# Editing an antibody against a Streblomastix adaptin-like protein

A lone cysteine sits among leucines, isoleucines and arginines on the helical face of our target, a clathrin/coatomer adaptor adaptin-like N-terminal domain-containing protein from Streblomastix strix. The binder is an antibody Fv.

Target: MSTYGGIEKLYSLFKRTDINKEIKDRAAICIGRLFRAKELPHSMRTEIISYLKTLINDSENFIKTNSRIILRNLAQNSVNKTDIEKGGFKIPQ

Starting design: VH: EVQLLESGGGLVQPGGSLRLTCATSGFTISDYPMSWVRQAPGKGLEWVSSYSGDGKKTYYADSVKGRFTISRDNSKSTLSLHMNSLRAEDSALYFCAKDGFFVDEEDDEESWGQGTLVTVSS VL: DIQMTQSPSTLSASVGDRVTITCRASQSIYFFVAWYQQKPGKAPKLLIYTFLALISGVPSRFSGSGSGTEFTLTISSLQPDDFATYYCQHWLFSRPTFGQGTKVEIK

Every structure here, and every gain, loss or tie, is computed rather than measured. Numbering is sequential along each chain, and residues without a heavy-chain or light-chain label belong to the target.

## Trial 1: light-chain Y49→W

This framework tyrosine has no steady contact with the target. Should tryptophan bind worse than the starting design?

Prediction: No, it should bind better, and it becomes the current lead. The pose shifts, the tryptophan packs against C30 and R33, and light-chain F32 and W91 also reach C30. The larger ring probably bridges a gap.

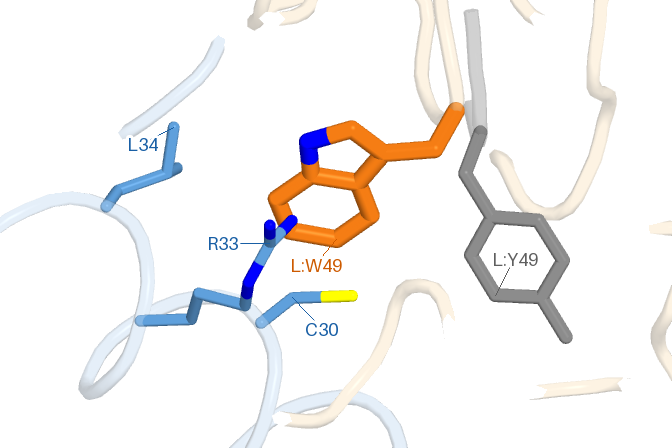
Light-chain Y49→W near C30, R33 and L34, with the old side chain gray, the new one orange and target residues blue. Here and below, any dashes link polar atoms that lie close in one sampled model; the text goes by what most predictions agree on, which may be fewer bonds.

## Trial 2: light-chain F32→E

This CDR-L1 phenylalanine rests on L13, R26, A27 and C30. Say we put glutamate there: gain, loss or no real change?

Prediction: A large loss. No reliable pose emerges. Despite nearby R26, burying a charge in this mostly nonpolar patch is probably costly.

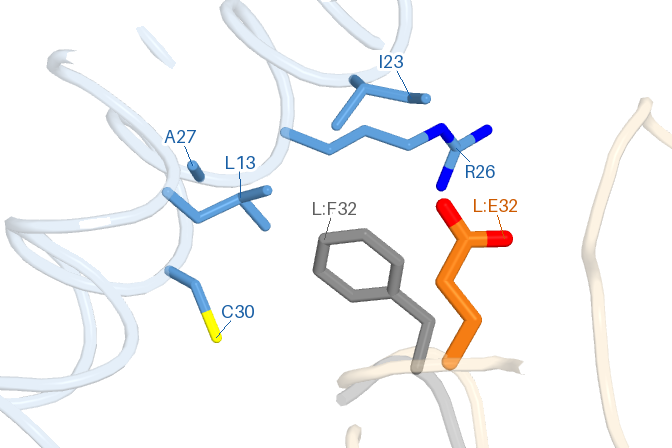
Light-chain F32→E with L13, I23, R26, A27 and C30.

## Trial 3: light-chain L92→F

In CDR-L3, this leucine makes a backbone hydrogen bond to R26. Would phenylalanine hurt binding?

Prediction: Yes, it is expected to hurt. The ring meets I23, but the backbone bonds from here and from light-chain W91 to R26 disappear, as does light-chain F93's contact with E22. The bulk may displace the loop.

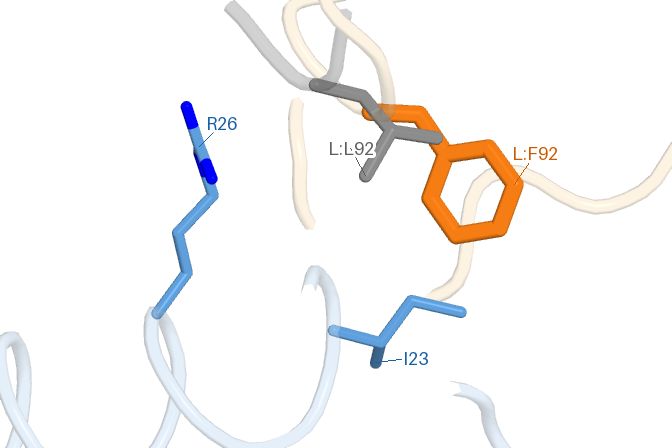
Light-chain L92→F beside I23 and R26.

## Trial 4: light-chain L92→D

Does aspartate, replacing the same R26-bonded leucine, tend to improve or spoil binding?

Prediction: It tends to spoil it. The pose moves and other residues pick up contacts, but the aspartate finds no steady partner. Leucine's size and nonpolar character may both matter.

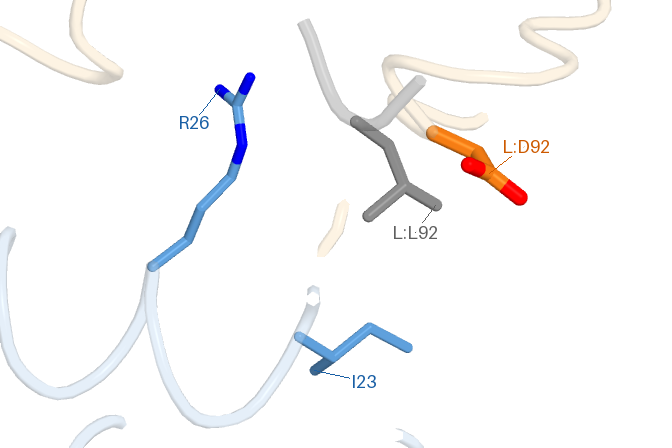
Light-chain L92→D beside I23 and R26.

## Trial 5: light-chain F31→L

This CDR-L1 ring lies against K9, L10 and L13. Should leucine bind worse than the current lead?

Prediction: No, it should bind better, and the edit is carried forward. Leucine keeps those partners, while light-chain F32 and L92 gain I23. A smaller side chain may let its neighbors settle closer.

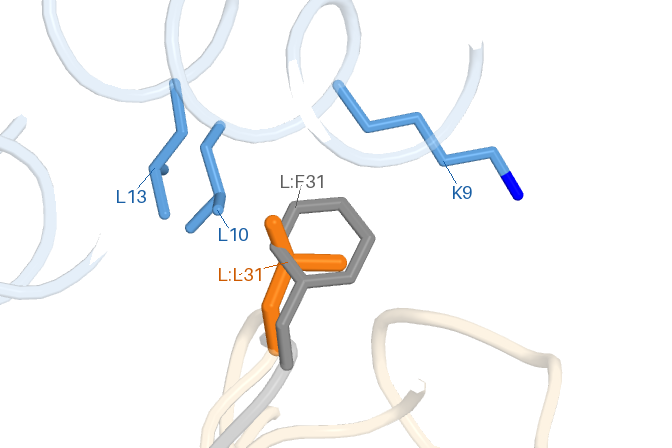
Light-chain F31→L against K9, L10 and L13.

## Trial 6: light-chain F32→L

This phenylalanine now touches L13, I23, R26 and C30. With leucine instead, do we get a gain, a loss or no real change?

Prediction: A large loss. The pose shifts and leucine holds only I23. Being nonpolar seems insufficient here, where a broad ring can span two helices.

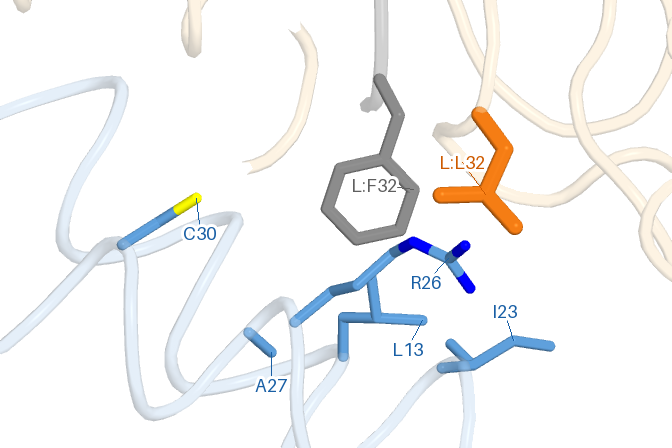
Light-chain F32→L with L13, I23, R26, A27 and C30.

## Trial 7: heavy-chain E105→D

This CDR-H3 glutamate only grazes R36. Would shortening it to aspartate hurt?

Prediction: No, likely no real effect, so the current lead stays. Aspartate brushes R36 and N73, and nearby loop contacts rearrange. Neither acid appears to contribute much.

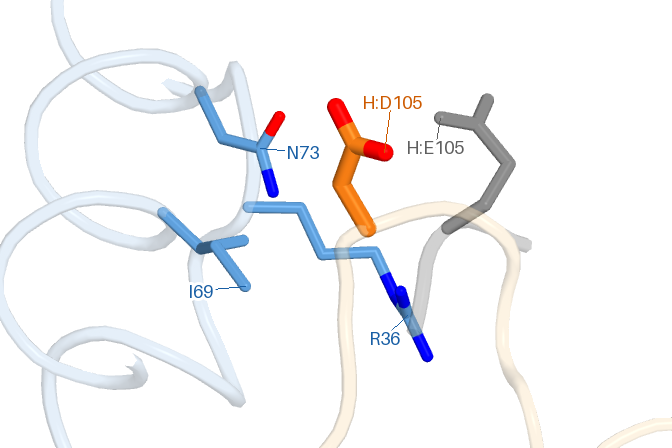
Heavy-chain E105→D near R36, I69 and N73.

## Trial 8: heavy-chain F102→R

This CDR-H3 phenylalanine sits against T65, N66 and I69. Does arginine improve or spoil binding?

Prediction: It tends to spoil it. The arginine merely skims the target's R33, and light-chain W49 loses L34. Lost ring packing and repulsion between like charges are plausible causes.

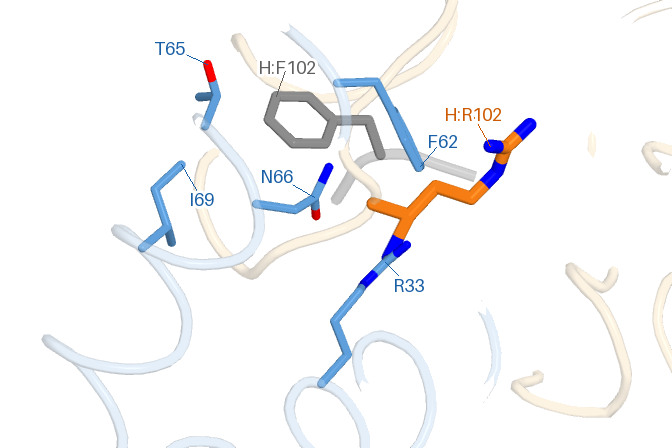
Heavy-chain F102→R among R33, F62, T65, N66 and I69.

## Trial 9: heavy-chain P33→Y

This CDR-H1 proline contacts F62. Should tyrosine bind worse than the current lead?

Prediction: No, about the same, and it is not kept. Tyrosine retains F62 and hydrogen-bonds to E60, while heavy-chain F102 loses I69. The changes may cancel.

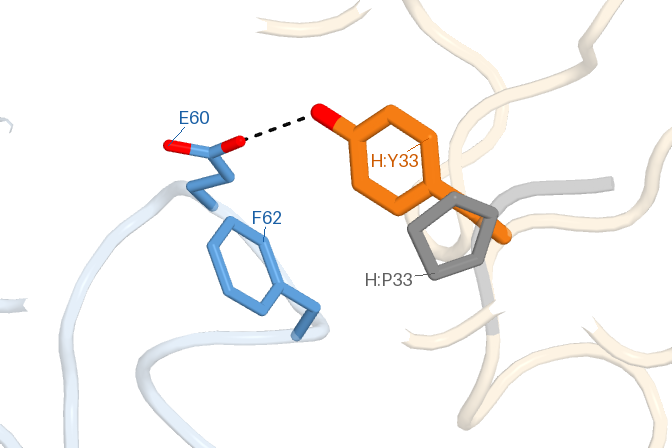
Heavy-chain P33→Y with E60 and F62.

## Trial 10: heavy-chain F101→G

This CDR-H3 residue packs against I29 and F62, and its backbone hydrogen-bonds to R33. Say we make it glycine: gain, loss or no real change?

Prediction: A loss. Glycine makes only glancing contact with R33 and N66, and heavy-chain F102 slips off T65. Removing the ring probably empties a nonpolar spot and loosens the loop.

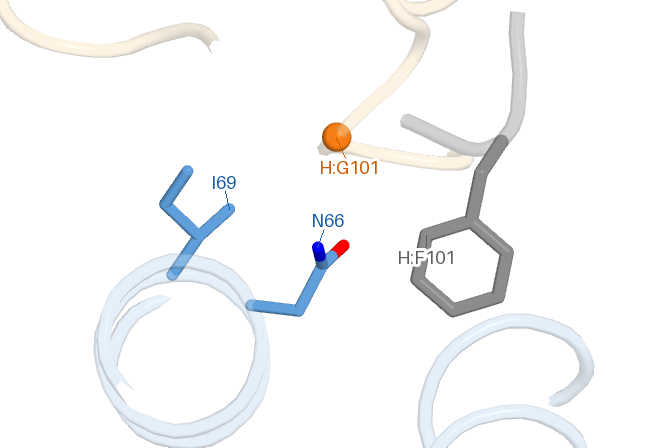
Heavy-chain F101→G near N66 and I69, with the old binder laid onto the new pose.

## Trial 11: heavy-chain F102→W

Would replacing this ring, which lies on T65, N66 and I69, with tryptophan hurt binding?

Prediction: No, likely no real effect, leaving the current lead in place. Tryptophan settles against R26 and F62 instead. Unlike arginine, another aromatic apparently finds comparable packing.

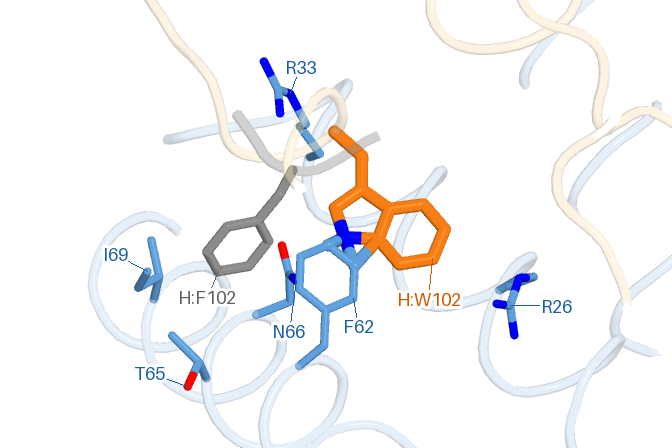
Heavy-chain F102→W among R26, R33, F62, T65, N66 and I69.

## Trial 12: light-chain Y30→L

This CDR-L1 tyrosine covers L13 and I23. Does leucine tend to improve or spoil binding?

Prediction: It tends to spoil it. Leucine keeps both partners, but light-chain L31 loses L13 and light-chain F32 loses I23. The ring may help seat the whole loop.

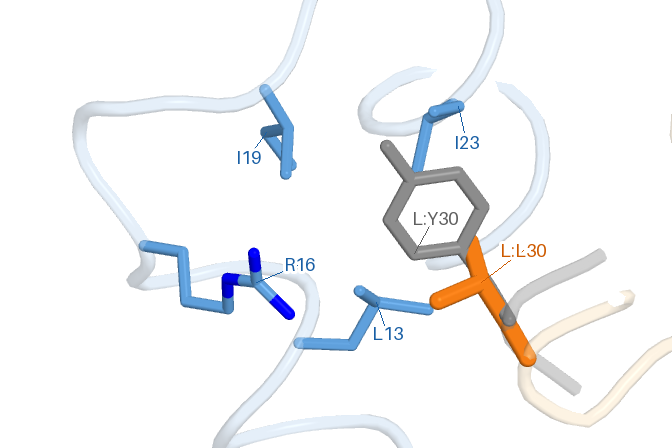
Light-chain Y30→L with L13, R16, I19 and I23.

## Trial 13: light-chain L92→F

With light-chain F31→L in place, this leucine now leans on I23. Should phenylalanine bind worse than the current lead?

Prediction: Yes, worse. The ring keeps I23, but the pose shifts, pulling heavy-chain F102 off T65 and I69 and heavy-chain V103 off R33. Extra bulk here may tilt the Fv.

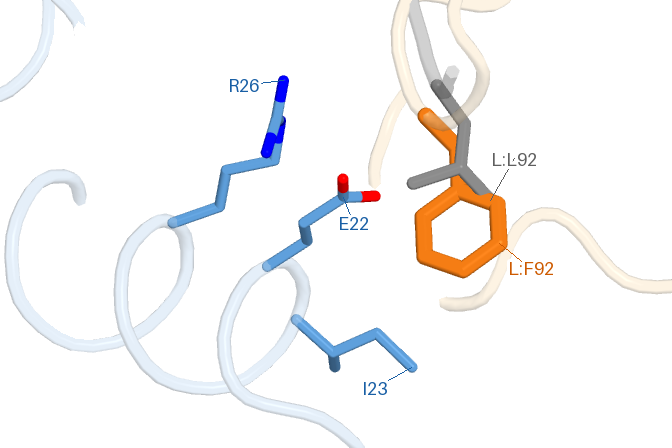
Light-chain L92→F beside E22, I23 and R26.

## Trial 14: heavy-chain P33→R

Say we swap this proline, which touches F62, for arginine. Gain, loss or no real change?

Prediction: A loss. The arginine makes no lasting contact, even with acidic E60 in the vicinity. Proline and tyrosine both offer F62 a ring, which it seems to prefer.

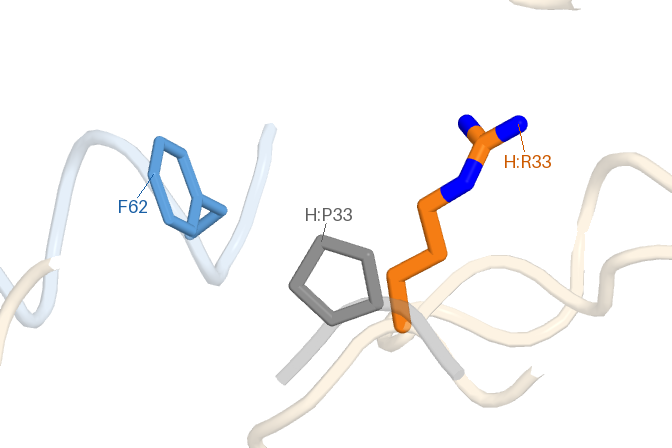
Heavy-chain P33→R near F62.

## Trial 15: light-chain Y30→N

Would asparagine, in place of the tyrosine on L13 and I23, hurt binding?

Prediction: Yes, it is expected to hurt badly. The model finds no dependable pose. A small polar side chain probably gives up the nonpolar coverage that leucine partly preserves.

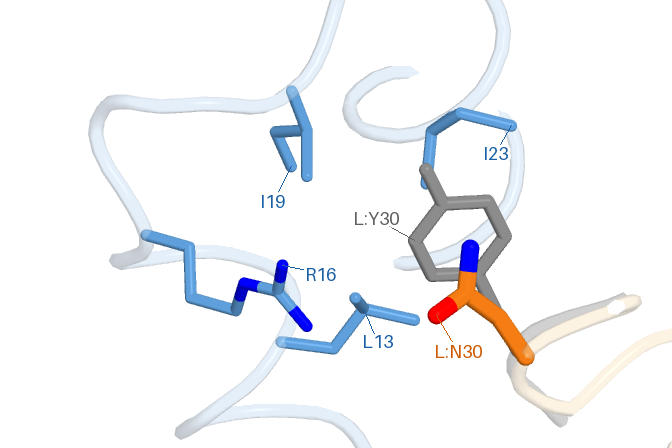
Light-chain Y30→N near L13, R16, I19 and I23, with the variant laid onto the earlier design's pose.

## Trial 16: light-chain L52→Y

This CDR-L2 leucine contacts G6. Does tyrosine improve or spoil binding?

Prediction: It tends to improve it, and the edit is kept. Tyrosine reaches both G6 and L34, although heavy-chain F102 loses T65 and I69. Glycine's lack of a side chain likely leaves room for a flat ring.

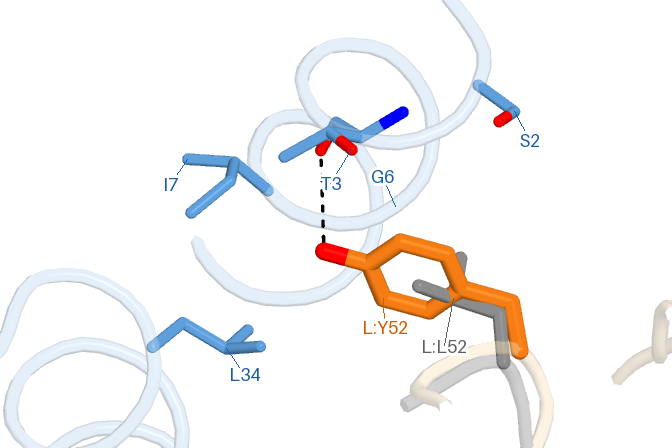
Light-chain L52→Y with S2, T3, G6, I7 and L34.

## What this target wants

The best design carries light-chain F31→L + Y49→W + L52→Y. It has a confidently modelled interface and is predicted to bind far better than the start.

Final design: VH: EVQLLESGGGLVQPGGSLRLTCATSGFTISDYPMSWVRQAPGKGLEWVSSYSGDGKKTYYADSVKGRFTISRDNSKSTLSLHMNSLRAEDSALYFCAKDGFFVDEEDDEESWGQGTLVTVSS VL: DIQMTQSPSTLSASVGDRVTITCRASQSIYLFVAWYQQKPGKAPKLLIWTFYALISGVPSRFSGSGSGTEFTLTISSLQPDDFATYYCQHWLFSRPTFGQGTKVEIK

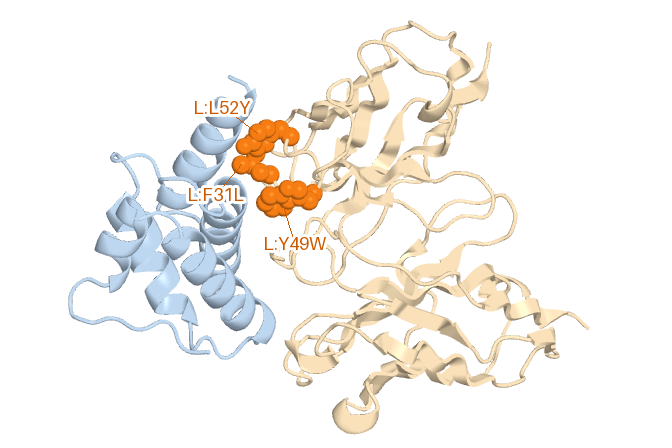
The final complex, with the target pale blue, the binder pale orange and the changed side chains as orange spheres.

The predictions favor broad nonpolar coverage of the target's helices by the light chain. Aromatics at light-chain 30 and 32 are central: both cover L13 and I23, and the latter extends to R26, A27 and C30. Tryptophan at light-chain 49 and tyrosine at light-chain 52 carry the coverage toward R33, L34 and G6. Bigger is not always better, since leucine beats phenylalanine at light-chain 31 and 92.

On the heavy chain, the predictions favor keeping phenylalanine at 101 against F62, an aromatic at 102, and proline or tyrosine at 33. Either acid serves at heavy-chain 105.

They argue against shrinking the key rings or placing charged or small polar side chains at these packing positions. Even with charged target residues nearby, every edit that introduces a charge is predicted to weaken binding.